Q: The target is a phage major tail protein of the TP901-1 family, from Lactobacillales, or possibly one domain of it: MAEAQKGIDVIWLFRLIEEEGTENAFKIAFQTEGELTETRDADSVATKDGSIRIPGALETEGSMTAIYSKNDPNDKKLREALRKGAKVGFWELDSAETNELGKYAATYYEGYVTERNKSFGAEDATEIEYTYSMEGEGQDGYATLSEEIERVVQYAFKDTTPVTGVPEG

The starting binder is a nanobody: EVQLQASGGGLVQPGGSLRLSCAASGITIGRYDMSWYRQAPGKQREVVATIGLFGGKKYQDSVEGRFTISRDMAKNTVYLQMNSLKPEDTAVYFCNAEGFPPSLGEYWGQGTQVTVSS

Co-folded model of the target and the binder:
């Protein structure tokens, strides 16, 4: 039976392609929002026999918003990746979907960080938003999470209630 | 050519320790979930421990607290430290690499025998 995916269950994970031989993939702490947009235009092309529609290339963009953490080394990595145009691996992970081996469903993309937005309001915590553009189609698979990430995901899932209900216990 | 070279098995008494090594070539282990599996005679191969892309470690219940998986990315090598060994740990142990994304493939090493008997 299909179930709605909850936004709290989806997180973005990252690793610079140049660091695949030395570093674990990582998360940005305190993610509050994420987005994935896939777009394909169908362009009209005039011919001598009339107009036809030709599908364009697939364009995939993602974004992640988080509460800014001072001196987060992972934020520094993404900021530097933006500044030098380094290629990044991105995982869109659904913490509520696991396979029979307990691995979590994820979609992997490669691309580039294209924008970093740091915003601050007098009454709000400072937020950071990263926007990224991916090459090609995502690849679905199942990933083993670290114990640290798994605890954060499971804690958030248990504390989050649908607007219409209160969970038991 | 991708190769996963497992070593470090042997004969040991109950309560003893062994350290298995899996040296990889042809892949970068940081792109793979790296696992140790084991297979006793007449039984199905079963996963014992996994270290994932994000550094997470998972263990079969029967070995948790006694076995530790680790890796050295600079040496492209995965280890399994096996302490407090029991006769039921007797098996051929295999190293496995499962890529993410799946297009990177899955690879198996040859086994190394671990025998726990008095």

Where do they meet?

A: Numbering each chain sequentially, the nanobody's CDR1 faces the target's Arg15, Glu20 and Lys103. CDR2 lies against target Ala25, Trp91 and Leu145, and CDR3 covers target Trp91, Tyr108 and Gln139 through Ala143. All structures and binding outcomes here are computed, not measured.

Q: Evaluate L53F with F100M: better binder, worse, or equivalent?

A: Worse, by prediction. In CDR2, Phe53 reaches the target's Arg15 and Ala143 but loses Leu53's backbone hydrogen bond to Ala25. In CDR3, Met100 keeps target Trp91 and Gly141 but gives up Ala106, Tyr108, Tyr142 and Ala143, perhaps because a flexible chain covers less than a ring. Either substitution could be responsible.

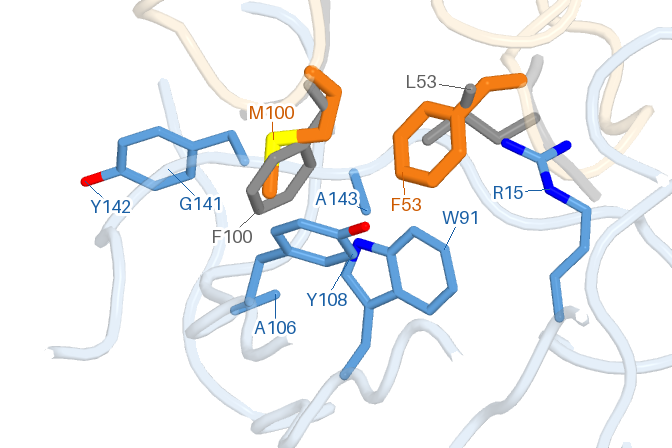
L53F and F100M near target Arg15, Trp91 and Tyr108, with old side chains gray, new ones orange and target residues blue. Only one of the repeated predictions is pictured each time, with dashes for its possible hydrogen bonds; the text counts only contacts that most of the models share.

Q: L53V with G56A: keep or toss?

A: Toss; predicted binding worsens. Val53 retains the backbone bond to target Ala25 but loses Trp91. Also in CDR2, Ala56 settles against target Thr144, Leu145 and Ser146, a stretch Gly56 only grazes. The contacts don't settle which change costs more.

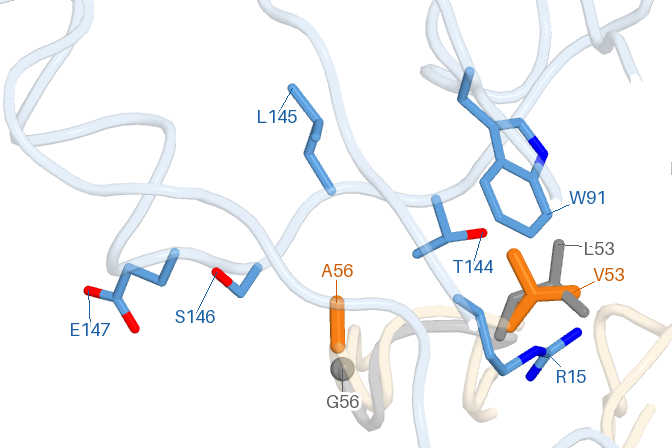
L53V and G56A beside target Trp91 and Thr144 through Glu147.

Q: Should I expect G56D with F100W to leave binding intact, or change it?

A: Change it for the better, as modelled. Asp56 forms a salt bridge with target Lys27 and hydrogen-bonds to Ser146, including its backbone. Trp100 covers most of Phe100's patch and adds a backbone hydrogen bond to target Arg15. Binder Lys58 loses its salt bridge to target Glu150. Both new side chains plausibly suit their surroundings, and the pair enters the parent sequence, the design used for further substitutions and comparisons.

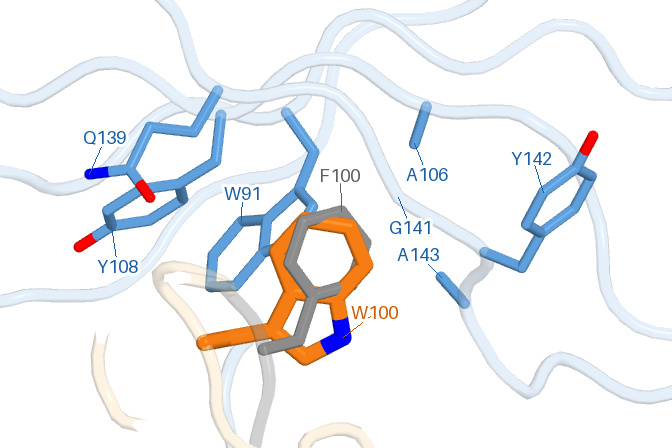
F100W among target Trp91, Tyr108 and Gly141 through Ala143.

Q: How does L53Y with E98L compare?

A: It is predicted to be far worse, with no reliable placement on the target. Leu98 cannot make the salt bridge from CDR3's Glu98 to target Lys103, and Tyr53 may crowd the space beside Trp91. Both explanations are inferences.

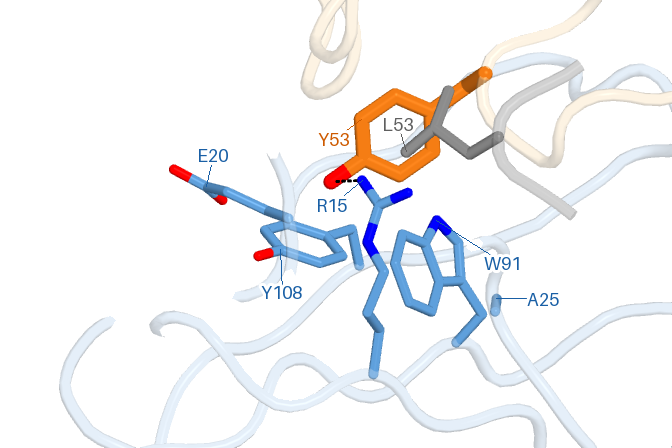
L53Y near target Arg15, Ala25 and Trp91.

Q: W100Q: keep or toss?

A: Toss; computed binding drops sharply. Gln100 hydrogen-bonds to the backbone of target Tyr142 but loses tryptophan's packing across Trp91, Tyr108 and Gly141 through Ala143. As the only substitution, it suggests that this patch needs a broad, hydrophobic ring.

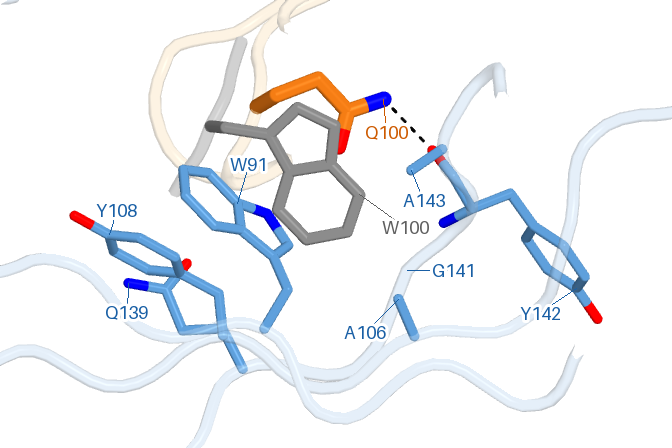
W100Q facing target Trp91, Tyr108 and Tyr142.

Q: Would R31N with K57T leave binding intact?

A: They improve it in the prediction. CDR1's Arg31 forms salt bridges with target Glu20 and Glu110 but sits close to the likewise positive Arg15. Neutral Asn31 hydrogen-bonds to both Arg15 and Glu20, so relief of repulsion may outweigh the lost bridges. In CDR2, Lys57 only brushes target Ser146 and Thr57 makes no lasting contact, though an indirect benefit is possible. Both join the parent sequence.

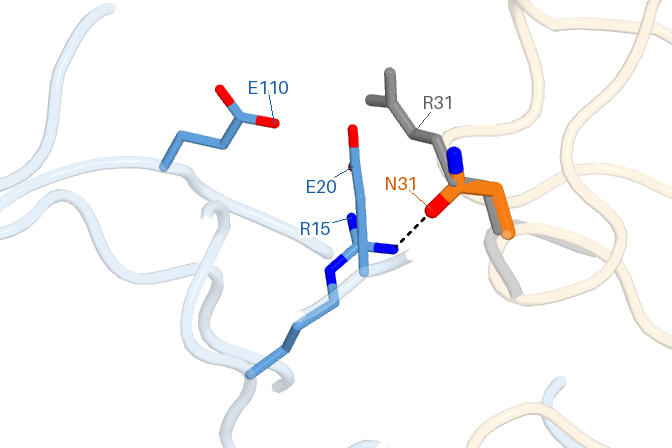
R31N beside target Arg15, Glu20 and Glu110.

Q: Evaluate D33N with G55L.

A: A much worse binder is predicted, and the complex is uncertain. CDR1's Asp33 pairs with target Lys103 and hydrogen-bonds to Thr144; asparagine lacks the charge for that pairing. Gly55 scarcely meets target Asn24, but leucine there might strain the CDR2 loop.

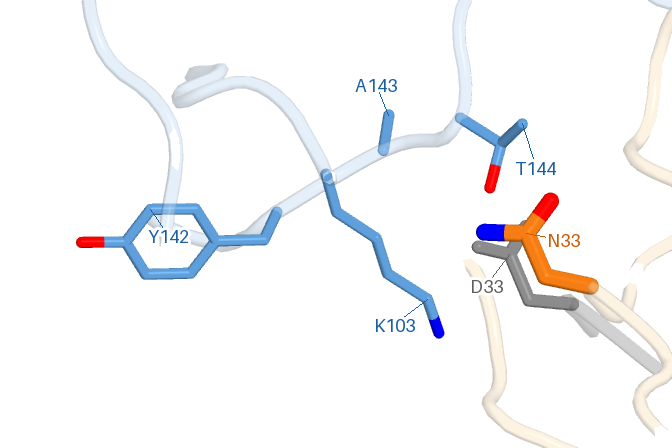
D33N near target Lys103 and Thr144.

Q: T28Y with D33N: keep or toss?

A: Toss; modelled binding is far worse, again without a trustworthy arrangement. CDR1's Thr28 only skims target Glu20 and Gly21, and tyrosine adds bulk there. The recurrence of D33N points toward the lost charge opposite target Lys103, without proving it.

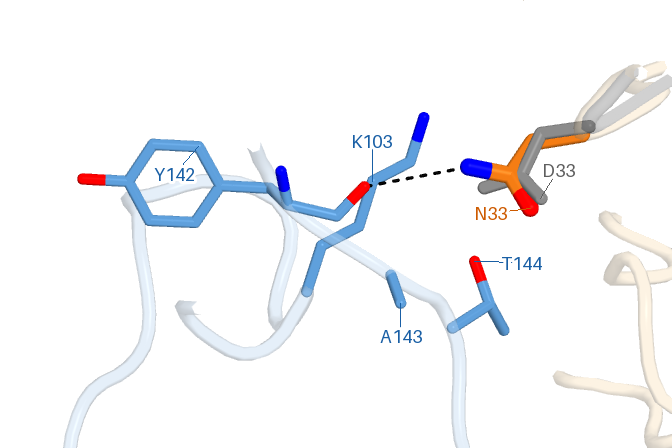
D33N with target Lys103 and Tyr142 through Thr144.

Q: Should I expect T28G with D56Y to change binding?

A: Yes, greatly for the worse, by prediction. Gly28 loses threonine's faint contact. Tyr56 lies against target Leu145, Ser146 and Ile149 but forfeits the Lys27 salt bridge and Ser146 hydrogen bonds. Binder Met73 also loses target Glu23 and Asn24. Extra packing seems a poor replacement for those polar links, although Gly28 may contribute.

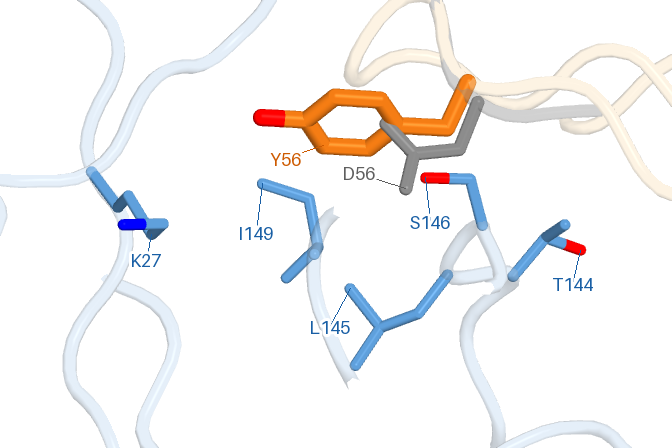
D56Y near target Lys27, Ser146 and Ile149.

Q: D33E with D56E: better, worse, or equivalent?

A: Predicted worse. Glu33 keeps the bridge to target Lys103 and adds contacts at Ala143 and Thr144. Glu56 still hydrogen-bonds to target Ser146 but misses its backbone and Lys27. The charges are unchanged, so side-chain length probably matters, most visibly at position 56.

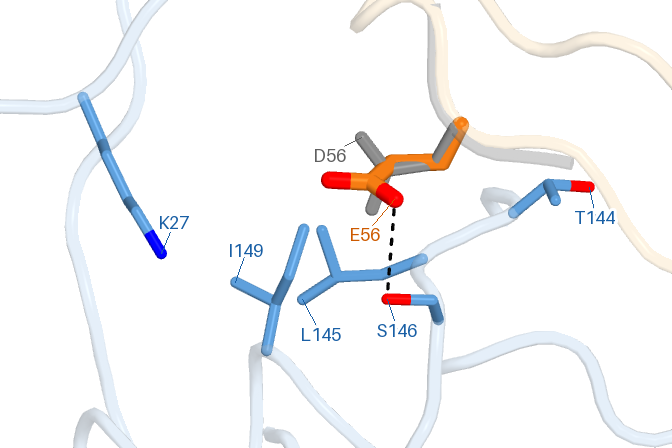
D56E beside target Lys27, Leu145 and Ser146.

Q: G55V with S103F: keep or toss?

A: Toss; predicted binding falls steeply, with no dependable docking. CDR3's Ser103 hydrogen-bonds to target Gln139, and phenylalanine has no hydroxyl to offer. Branched Val55, like Leu55 earlier, may not tolerate a backbone shape that glycine allows.

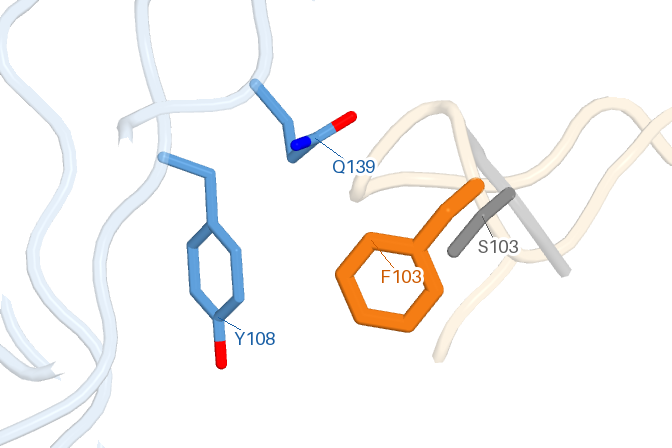
S103F near target Tyr108 and Gln139.

Q: Would F54P with W100Y leave binding intact?

A: No, it is computed to be much worse, and the binder's position is unresolved. Proline removes the CDR2 ring that rests against target Leu13, Ala25, Phe26, Lys27, Trp91 and Leu145, and it constrains the backbone. Tyr100 remains aromatic and seems the milder change, but its effect can't be separated.

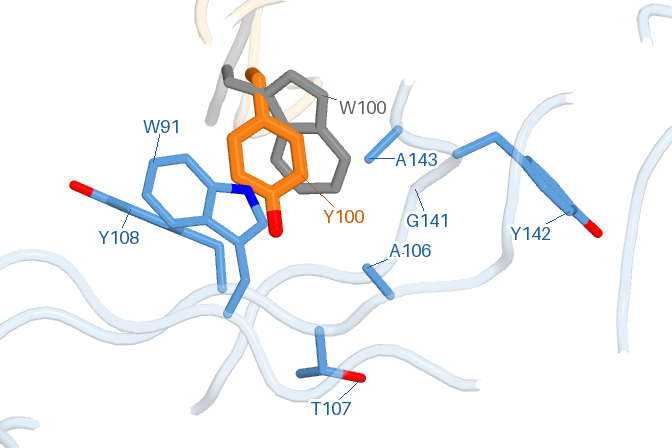
W100Y near target Trp91, Tyr108 and Tyr142, with the variant laid onto the parent sequence's pose.

Q: Evaluate G30P with L53E.

A: Far worse, as predicted. Glu53 keeps Leu53's contacts and gains a salt bridge to target Arg15. CDR1's Pro30 meets target Gly21, where Gly30 hovers near Arg15 and Glu20. Meanwhile, binder Asn31 loses its hydrogen bond to target Glu20, and binder Phe54 loses Phe26. Proline may distort the loop, or burying a charge beside target Trp91 may cost more than the bridge returns.

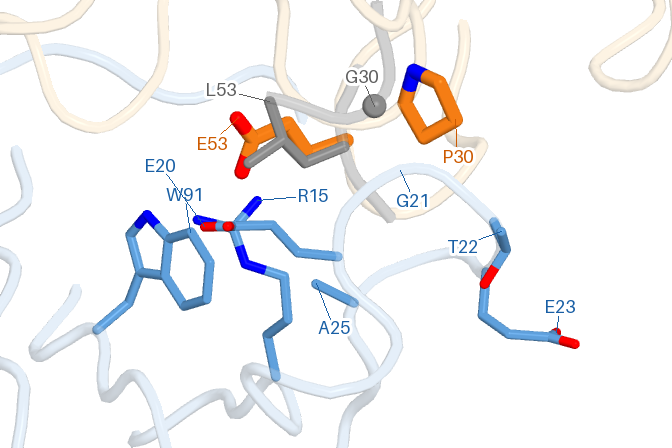
L53E and G30P near target Arg15, Gly21, Ala25 and Trp91.

Q: P102L: keep or toss?

A: Toss; expected binding is much weaker. Pro102 rests against target Gln139, whereas Leu102 holds no consistent contact. Binder Ser103 loses its backbone bond to that glutamine, and binder Asn31 its bond to target Glu20. Proline's rigidity probably keeps CDR3 in shape.

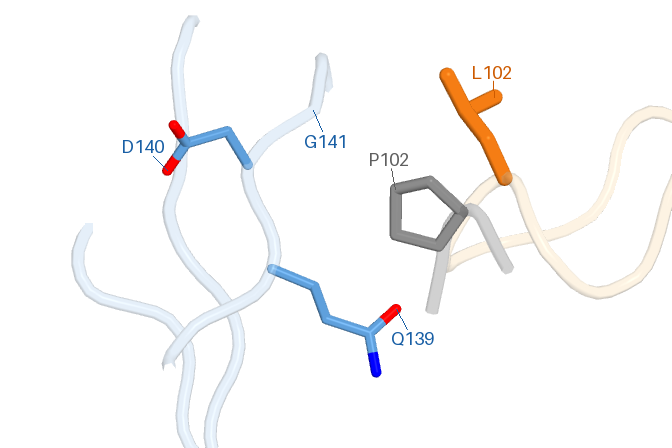
P102L beside target Gln139, Asp140 and Gly141.

Q: Should I expect L53V alone to change binding?

A: Yes, for the better, in the model. Val53 preserves the backbone bond to target Ala25 and nestles against both Ala25 and Trp91. Binder Trp100 regains a backbone bond to target Arg15, while losing its Ala106 contact and Tyr142 hydrogen bond. A compact hydrophobic side chain appears to fit well, so valine enters the parent sequence. Its earlier setback may reflect G56A or the different surrounding residues.

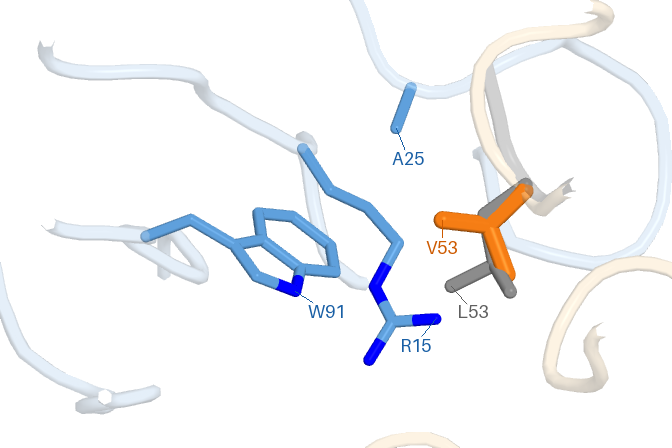
L53V among target Arg15, Ala25 and Trp91.

Q: D33P with D56K: better, worse, or equivalent?

A: Far worse by prediction, with no credible bound arrangement. Pro33 removes the charge that pairs with target Lys103, and Lys56 puts a positive charge where aspartate pairs with target Lys27. Losing both salt bridges is a likely cause.

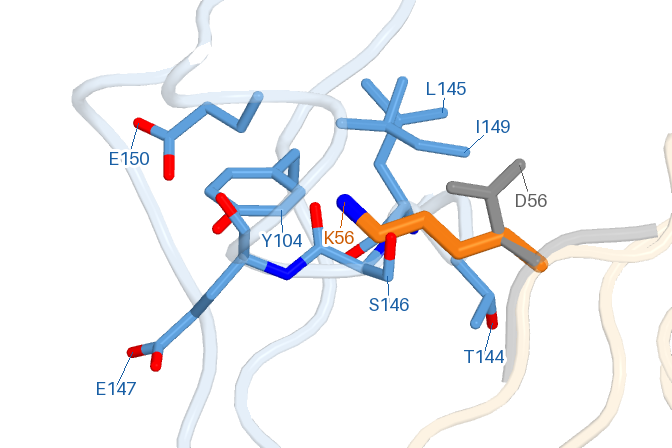
D56K near target Leu145, Ser146 and Glu150, with the variant laid onto the parent sequence's pose.

Q: Which design is best overall?

A: The one carrying R31N, L53V, G56D, K57T and F100W, which is predicted to bind far better than the start, with a confidently modelled interface: EVQLQASGGGLVQPGGSLRLSCAASGITIGNYDMSWYRQAPGKQREVVATIGVFGDTKYQDSVEGRFTISRDMAKNTVYLQMNSLKPEDTAVYFCNAEGWPPSLGEYWGQGTQVTVSS

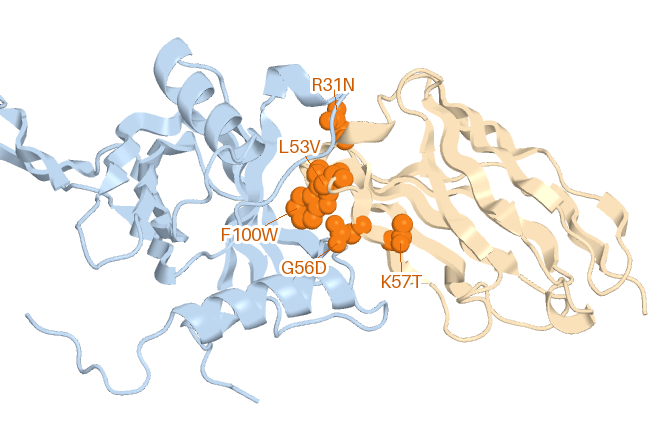
The whole final complex, with the target pale blue, the binder pale orange and side chains that differ from the start as orange spheres.

Q: What does this target want from a binder?

A: The predictions favor a hydrophobic core around target Trp91, built from a broad ring at binder position 100, compact Val53 and aromatic Phe54. Around it, they favor acidic residues facing target lysines: binder Asp33 and Glu98 toward Lys103, and short Asp56 toward Lys27 and Ser146. Neutral, polar Asn31 suits the target's mixed charges at Arg15 and Glu20, while binder Pro102 and Ser103 hold target Gln139.

They disfavor glutamine at 100 and leucine at 102. Less certainly, since these changes come in pairs, avoid removing or lengthening the acidic side chains, placing rings or charge at 53, adding bulk at Gly55, or introducing proline into CDR1 or CDR2.